# Designing a minibinder against bacterial NADPH-dependent 7-cyano-7-deazaguanine reductase

Target sequence: MSNKSAYEDLQKHVRSLKTPEIEVWKNQYPDKPYSVSIEIPEFTCICPKTGLPDFAFIKIEYAPDKCCIELKSFKMYTIFYRNIGIFNEHVINKILEDFVAACKPRWAKISGEFNPRGGIKTVVCREYKRK

Starting binder: NSYFKDFQQGGGNMTAIGKKIFSQVQKILRLMDKVDKSSERQRKIREKYVNKMFEIHDEADDGEDPKIILRKLRTAYDDFERELAQ

In silico complex, binder last:
Amino acid sequence: MSNKSAYEDLQKHVRSLKTPEIEVWKNQYPDKPYSVSIEIPEFTCICPKTGLPDFAFIKIEYAPDKCCIELKSFKMYTIFYRNIGIFNEHVINKILEDFVAACKPRWAKISGEFNPRGGIKTVVCREYKRK
Amino acid sequence: NSYFKDFQQGGGNMTAIGKKIFSQVQKILRLMDKVDKSSERQRKIREKYVNKMFEIHDEADDGEDPKIILRKLRTAYDDFERELAQ
Repeated sequence: MSNKSAYEDLQKHVRSLKTPEIEVWKNQYPDKPYSVSIEIPEFTCICPKTGLPDFAFIKIEYAPDKCCIELKSFKMYTIFYRNIGIFNEHVINKILEDFVAACKPRWAKISGEFNPRGGIKTVVCREYKRK
Repeated sequence: NSYFKDFQQGGGNMTAIGKKIFSQVQKILRLMDKVDKSSERQRKIREKYVNKMFEIHDEADDGEDPKIILRKLRTAYDDFERELAQ
């Protein structure tokens, strides 16, 4: 047996995880600065250690450039994680990367507020900005 | 093969009990999806069993026997289904 943590092997392929497509549609106001806020009040994923669920309130904000997120496809994309063993920190990072790749926004922000377990509450936040 | 593929497919790196736990969790989540969200009664029942899942998760984190975890999950499913039907 390796002296590496069992957690290391559980997550080593997370960045190459194949996910459902996030669809987009053309923004007809690319010359107007505005932002969109998307909330997922009951996001669910699976703790890879226990097989039991983690629940989160997820908020994504973004400033559309050429494209806006098609919400039904994004909903199906988030539901995919109900079957996925993934750590809280990893799932929030994965979602933002896939979101940015899909719609290439001027900026995007994500926060995931996970329900407390064992007296510890985890909130994971990340931002993307174009350079 | 990645752990995600094996786990998602009920796959080969989980113990037999781990696969049963994963399957039972999925049954509970599907039942939660069937709750009528326009019904205050059903929303309160759903919240009760979300909290039950947190309790069982804490017990698993504390090292509880996986067979006991599975039994608790099966009981929670049966109770949840029964309460929704009342």

Every structure and every effect on binding described here is a computed prediction, not a measurement.

## Gln26→Glu

Q: Binder Gln26, in helix 1, hydrogen-bonds to the target's Arg82 backbone and rests against Asn83. How does Gln26→Glu affect complex formation?

A: It is predicted to be strongly disfavoured, so the starting design stays the baseline. The binder shifts, and Glu26 only grazes target Asn83. Glutamate lacks the amide hydrogens that probably made the backbone bond.

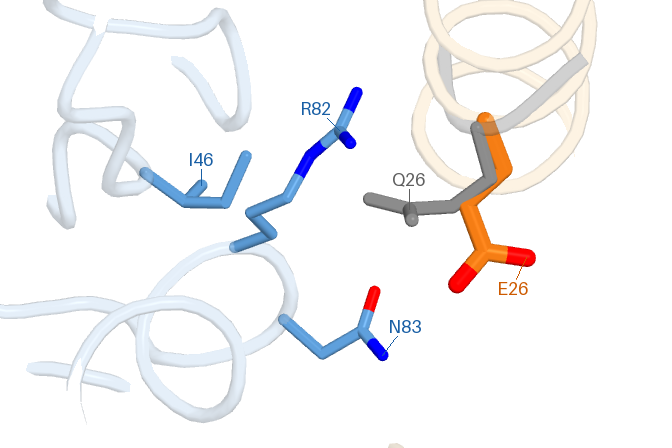
Gln26→Glu near target Ile46, Arg82 and Asn83, with the old side chain gray, the new one orange and target residues blue. Each close-up shows one of several predicted models, with close polar atoms joined by dashes; the discussion ignores those that don't recur across predictions.

## Ile56→Leu, His57→Asn, Asp61→Ala

Q: In binder helix 2, Ile56 touches target Leu52, His57 hydrogen-bonds to Thr50, Arg117 and the Pro53 backbone, and Asp61 pairs with Arg117. If I introduce Ile56→Leu, His57→Asn and Asp61→Ala, does binding drop?

A: No, predicted binding rises, and this candidate becomes the baseline. Leu56 and Asn57 preserve those interactions, and binder Asp58 takes over the salt bridge to target Arg117. The compact asparagine may fit better, but no replacement can be credited alone.

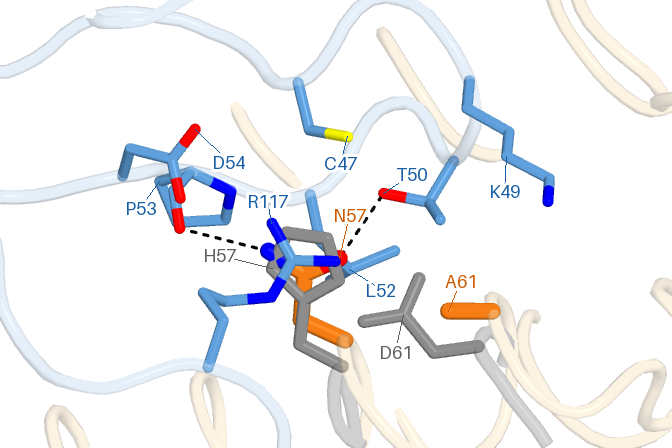
His57→Asn and Asp61→Ala near target Thr50, Pro53 and Arg117.

## Leu29→Met, Leu56→Tyr

Q: Binder Leu29 lies against target Thr44, Pro53 and Phe55, and Leu56 against Leu52. Do Leu29→Met and Leu56→Tyr affect binding?

A: They aren't predicted to, and the baseline stands. Met29 touches target Pro53 and Arg82, while Tyr56 still meets Leu52. Both positions apparently tolerate another sizeable, largely nonpolar side chain.

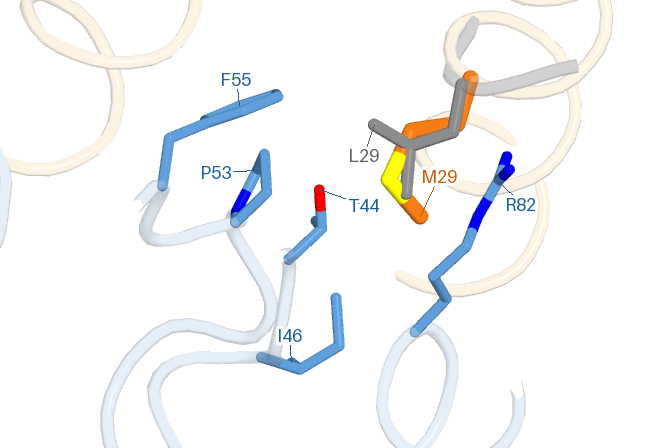
Leu29→Met near target Thr44, Pro53, Phe55 and Arg82.

## Met53→Val, Asp58→Trp, Leu73→Ala

Q: Binder Met53 touches target Pro53, Asp58 bonds to Arg117 and the Gly118 backbone, and Leu73, in helix 3, meets Leu52. Are Met53→Val, Asp58→Trp and Leu73→Ala bad news?

A: Yes, predicted binding suffers badly, and the candidate is dropped. Trp58 leans on target Arg117 without a salt bridge, and binder Asn57 loses that arginine too. Val53 keeps its contact, but Ala73 falls short. Lost charge pairing and thinner packing may both contribute.

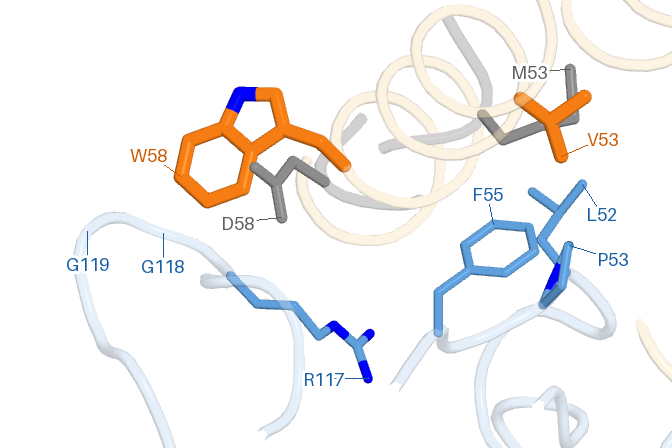
Asp58→Trp and Met53→Val near target Pro53, Arg117 and Gly118.

## Met53→Lys, Phe54→Pro, Ala60→His

Q: Binder Met53 contacts target Pro53, Phe54 contacts Phe55 and Asn115, and Ala60 contacts Thr50. What do Met53→Lys, Phe54→Pro and Ala60→His do to complex formation?

A: It is predicted to be heavily disfavoured, so the baseline remains. The binder repositions, with Lys53 against target Phe55 and neither Pro54 nor His60 in lasting contact. Proline, which cannot donate a backbone hydrogen bond, may distort helix 2.

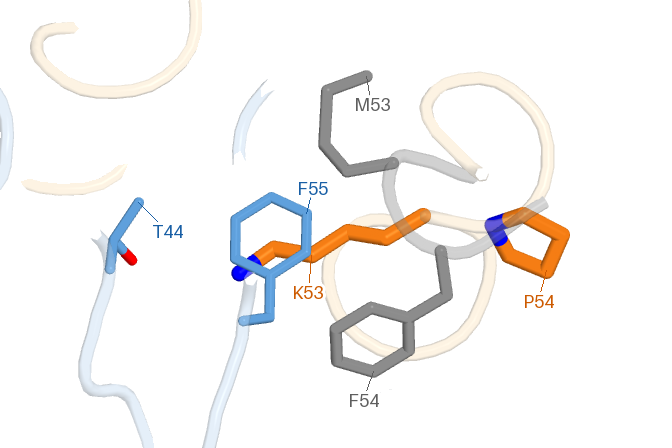
Met53→Lys and Phe54→Pro near target Thr44 and Phe55, with the old binder laid onto the new pose.

## Gln8→Leu, Ile28→Thr

Q: Gln8, in the binder's N-terminal loop, only brushes target Ile84 and Gly85, and Ile28 has no lasting target contact. With Gln8→Leu and Ile28→Thr, does binding go down?

A: No, it is predicted to go up, giving a new baseline. Leu8 nestles against target His13, Val14 and Leu17 and forms a backbone hydrogen bond with Gly85. A better anchored loop may explain the gain, though Thr28, still without a partner, could act indirectly.

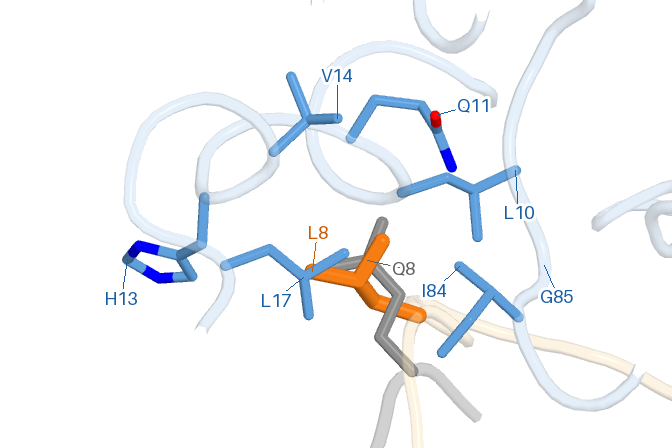
Gln8→Leu near target His13, Val14, Leu17 and Gly85.

## Gln26→Thr, Leu29→Arg

Q: Binder Gln26 bonds to the target's Arg82 backbone, and Leu29 covers Thr44 and Pro53. Do Gln26→Thr and Leu29→Arg change binding?

A: They seem to: predicted binding weakens sharply, and the baseline is kept. No reliable bound arrangement emerges, so new contacts are unknown. Threonine may be too short for the bond, and arginine brings charge to a largely nonpolar patch.

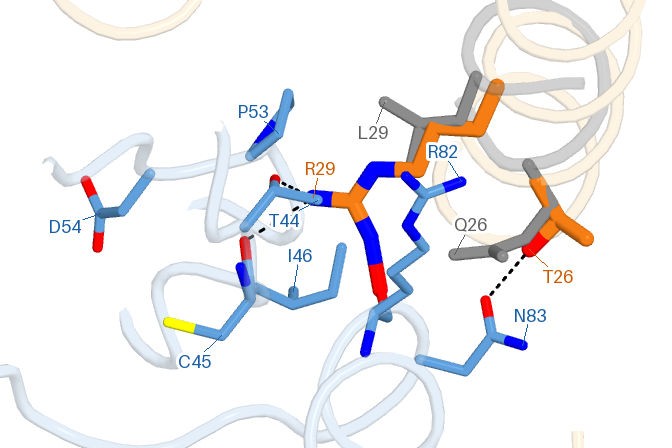
Leu29→Arg and Gln26→Thr near target Thr44, Pro53 and Arg82.

## Tyr3→Glu, Phe54→Leu, Asn57→Lys

Q: Binder Tyr3 bonds to the target's Thr50 backbone, Phe54 touches Phe55 and Asn115, and Asn57 bonds to Thr50, Pro53 and Arg117. Are Tyr3→Glu, Phe54→Leu and Asn57→Lys bad news?

A: Yes, modelled binding suffers, and none is kept. The binder moves, placing Glu3 by target Asn83, while Leu54 retains its partners. Lys57 forms a salt bridge with target Asp54, which may be poor compensation for asparagine's hydrogen bonds.

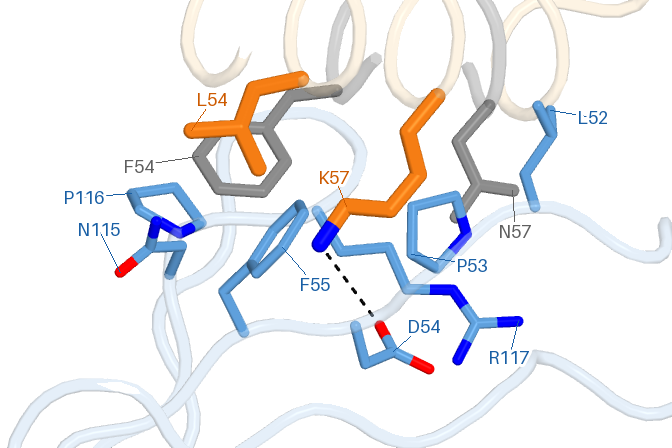
Asn57→Lys and Phe54→Leu near target Asp54, Phe55, Asn115 and Arg117.

## Phe54→His, Leu56→Ile, Ala61→Asn

Q: Binder Phe54 meets target Phe55 and Asn115, Leu56 meets Leu52, and Ala61 skims Thr50 and Arg117. How does complex formation fare with Phe54→His, Leu56→Ile and Ala61→Asn?

A: It is predicted to be strongly disfavoured, leaving the baseline in place. Ile56 keeps its contact, and His54 and Asn61 gain hydrogen bonds to target Asn115 and Arg117, respectively. However, binder Asn57 loses its Pro53 bond and Asp58 its salt bridge, losses that may outweigh the gains.

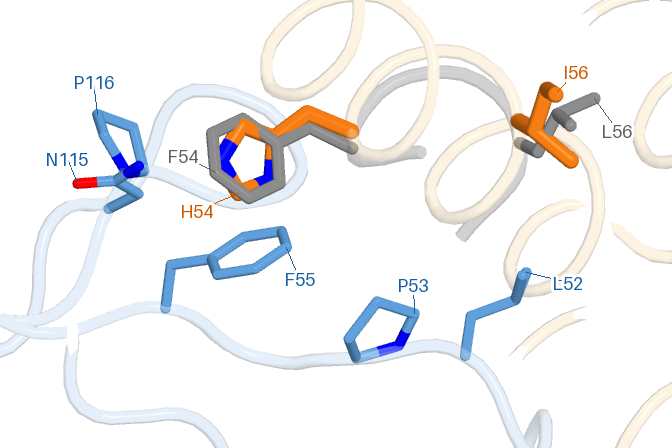
Phe54→His and Leu56→Ile near target Leu52, Phe55 and Asn115.

## Asp33→Ser, Arg46→Gly

Q: Binder Asp33 forms a salt bridge with target Arg82, and binder Arg46 with target Glu42. If I introduce Asp33→Ser and Arg46→Gly, does binding fall?

A: Yes, it is predicted to drop, so both are discarded. Ser33 hardly reaches the arginine and Gly46 loses contact. The missing charge pairs are the likely cause, and glycine may also loosen helix 2.

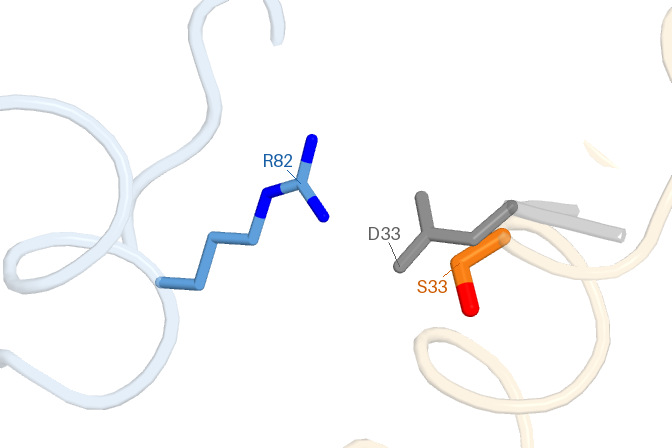
Asp33→Ser near target Arg82.

## Phe4→Met, Ile21→Val, Phe22→Trp

Q: Binder Phe4 lies over target Lys49, Thr50 and Gly51, Ile21 grazes Thr50, and Phe22 touches Asn83. Do Phe4→Met, Ile21→Val and Phe22→Trp affect binding?

A: Apparently so: computed binding weakens greatly, and the baseline holds. Trp22 still meets target Asn83, but Met4 and Val21 have no stable contact, and binder Leu8 and Gln9 lose some packing. The ring at position 4 may help secure the loop.

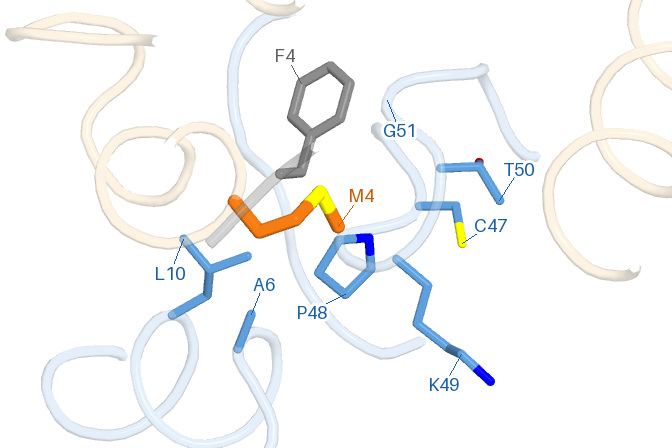
Phe4→Met near target Lys49, Thr50 and Gly51.

## Phe4→Lys, Asp58→Glu

Q: Binder Phe4 covers target Lys49 through Gly51, and Asp58 pairs with Arg117. Do Phe4→Lys and Asp58→Glu spell trouble?

A: Yes, predicted binding suffers, and neither is adopted. Lys4 finds no stable partner, and binder Leu8 leaves its patch, again suggesting the ring holds the loop. Glu58 keeps the bond to target Gly118 but not the salt bridge, so side-chain length may matter alongside charge.

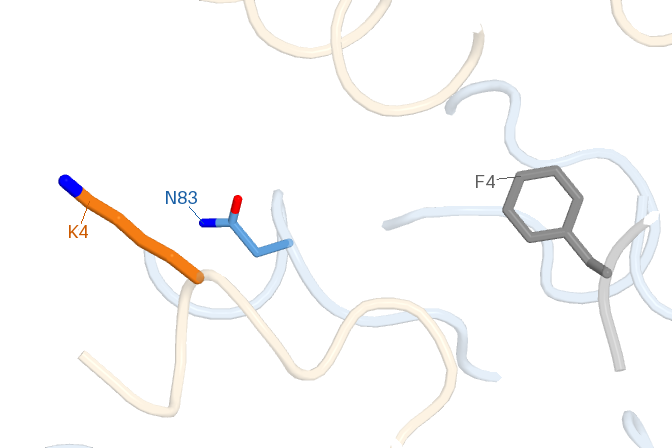
Phe4→Lys with target Asn83, the old binder laid onto the new pose.

## Gln9→His, Leu56→Thr

Q: Binder Gln9 rests against target Leu17 and Ile84, and Leu56 against Leu52. What do Gln9→His and Leu56→Thr mean for complex formation?

A: It is predicted to be disfavoured, so the baseline stays. His9 merely skims target Asn83 and Ile84. Thr56 still touches target Leu52, but binder Leu73 no longer does, and Leu29 leaves Pro53. Looser packing in either region could be responsible.

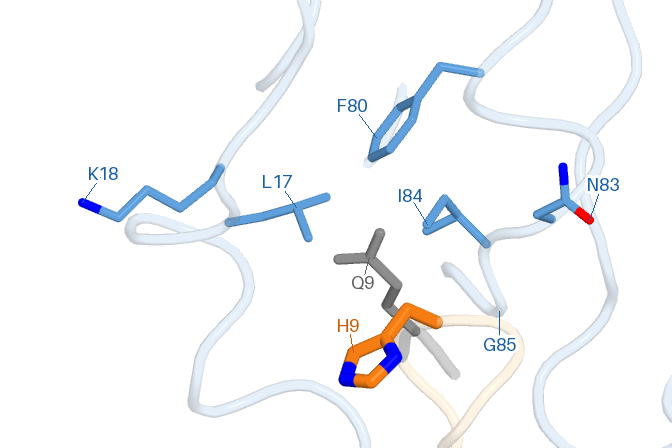
Gln9→His near target Leu17, Asn83 and Ile84.

## Gln26→Val

Q: Binder Gln26 hydrogen-bonds to the target's Arg82 backbone. If I introduce Gln26→Val alone, does binding go down?

A: Yes, predicted binding drops steeply, and glutamine stays. Val26 has no lasting contact, the binder settles differently, and its Leu8 comes away. Taken with glutamate and threonine, this suggests the position needs both reach and a hydrogen-bond donor.

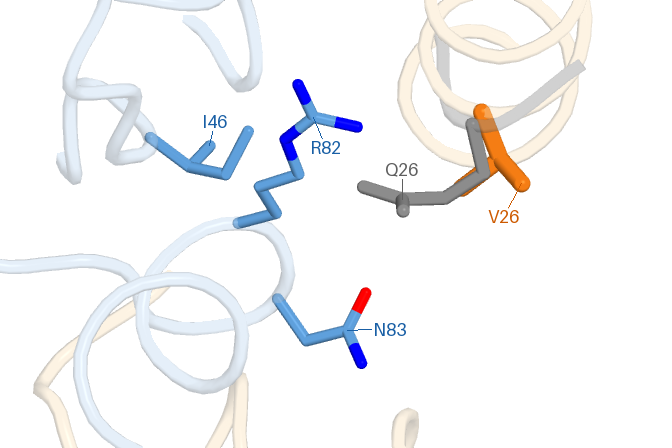
Gln26→Val near target Ile46, Arg82 and Asn83.

## Asp6→Ala, Val50→Ile, Leu56→Tyr

Q: Binder Asp6 grazes target Asp9, Leu10 and Gln11, Val50 touches Phe55, and Leu56 touches Leu52. Do Asp6→Ala, Val50→Ile and Leu56→Tyr alter binding?

A: They don't appear to in the prediction, and the baseline is unchanged. Ala6 remains peripheral, Ile50 keeps its contact, and Tyr56 only brushes target Leu52. The central polar bonds are probably undisturbed.

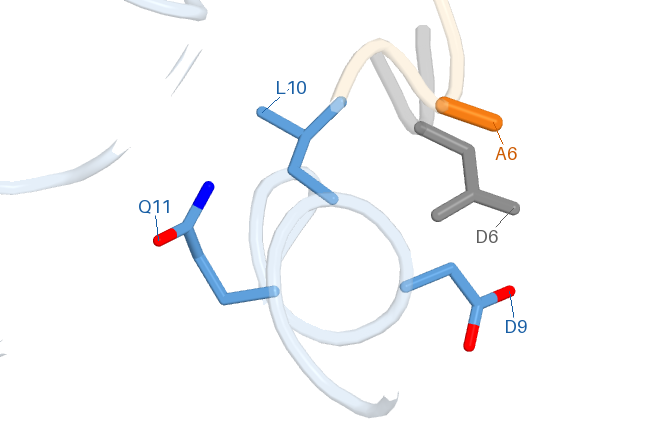
Asp6→Ala near target Asp9, Leu10 and Gln11.

## Phe7→Tyr, Leu73→Phe

Q: Binder Phe7 sits among target Ile46, Pro48, Ile84 and Gly85, and Leu73 touches Leu52. Are Phe7→Tyr and Leu73→Phe bad news?

A: Yes, predicted binding suffers severely, and both are rejected. The binder shifts, Tyr7 keeps only target Gly85, and binder Phe4 and Leu8 lose contacts. The added hydroxyl may not suit this nonpolar pocket, though the bulkier Phe73, still against target Leu52, could share the blame.

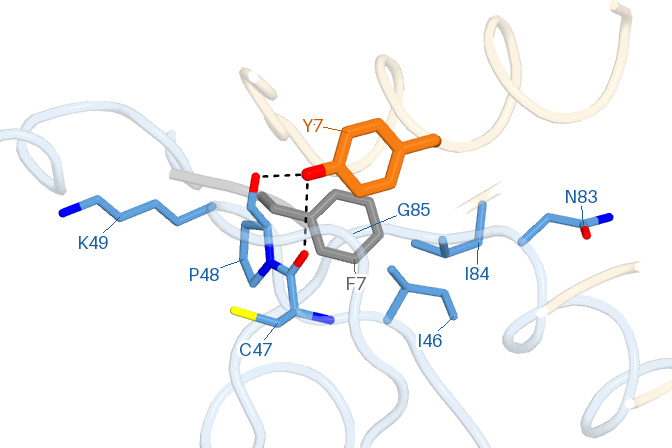
Phe7→Tyr near target Ile46, Pro48, Ile84 and Gly85, with the old binder laid onto the new pose.

## Phe54→Asp

Q: Binder Phe54 lies against target Phe55 and Asn115. How does Phe54→Asp affect complex formation?

A: It is predicted to be favoured, making this the new baseline. Asp54 hydrogen-bonds to target Asn115, while binder Leu29 and Met32 gain contact with Phe55. Histidine made a similar bond in a much poorer candidate, so aspartate's small size or charge may also count.

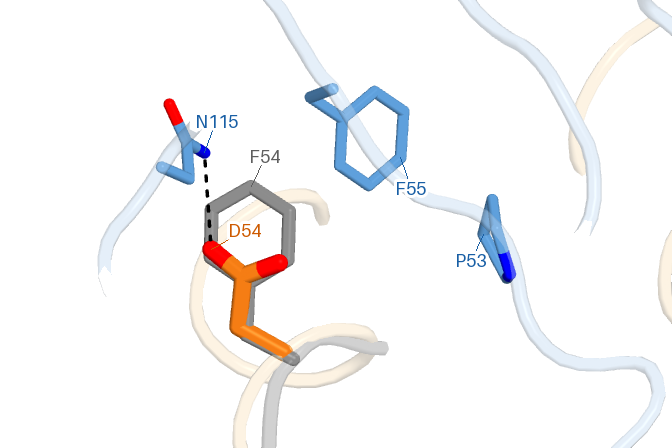
Phe54→Asp near target Pro53, Phe55 and Asn115.

## Leu8→Asp

Q: Binder Leu8 touches target His13 and Leu17 and shares a backbone hydrogen bond with Gly85. With Leu8→Asp, does binding go down?

A: No, predicted binding holds steady, and the baseline keeps leucine. Asp8 instead contacts target Leu10 and hydrogen-bonds to Gln11. The loop can apparently attach through either polar or nonpolar contacts here.

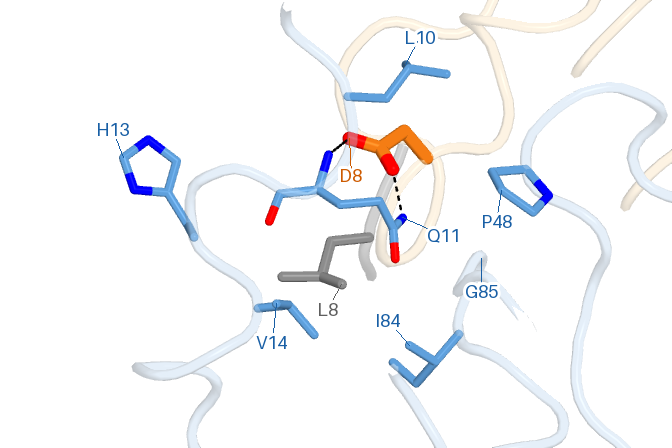
Leu8→Asp near target Leu10, Gln11, His13 and Gly85.

## What this target wants

The best design carries Gln8→Leu, Ile28→Thr, Phe54→Asp, Ile56→Leu, His57→Asn and Asp61→Ala. It is predicted to bind far better than the starting design, with a confidently modelled interface.

Final binder: NSYFKDFLQGGGNMTAIGKKIFSQVQKTLRLMDKVDKSSERQRKIREKYVNKMDELNDEAADGEDPKIILRKLRTAYDDFERELAQ

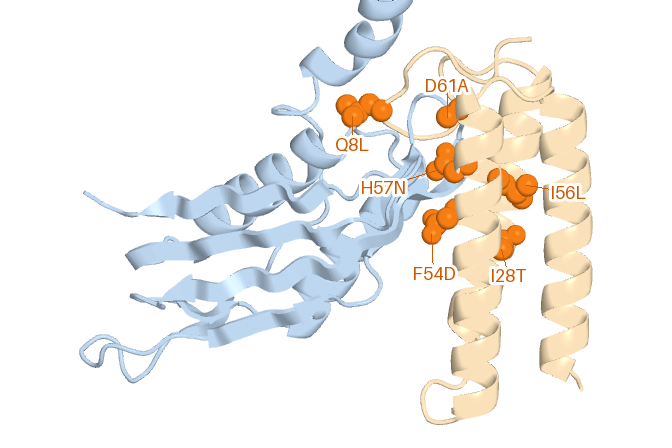
The final complex, with the target pale blue, the binder pale orange and the changed side chains as orange spheres.

The predictions favor a nonpolar centre, with binder Val25, Leu29, Met32, Val50, Met53 and Leu73 covering target Leu52, Pro53 and Phe55. In the binder's N-terminal loop they favor phenylalanine at 4 and 7, while position 8 accepts leucine or aspartate.

Around that centre they favor closely fitted polar groups. The clearest cases, each tested alone, are binder Gln26 for the target's Arg82 backbone and binder Asp54 for target Asn115. Combined replacements also support binder Asn57 and Asp58 around target Arg117, and the salt bridges from binder Asp33 and Arg46 to target Arg82 and Glu42.

Above all, the predictions argue against replacing Gln26. Less directly, they argue against charge at 29 or 53, proline or glycine in helix 2, and new polar bonds that come at the expense of those made by Asn57 and Asp58.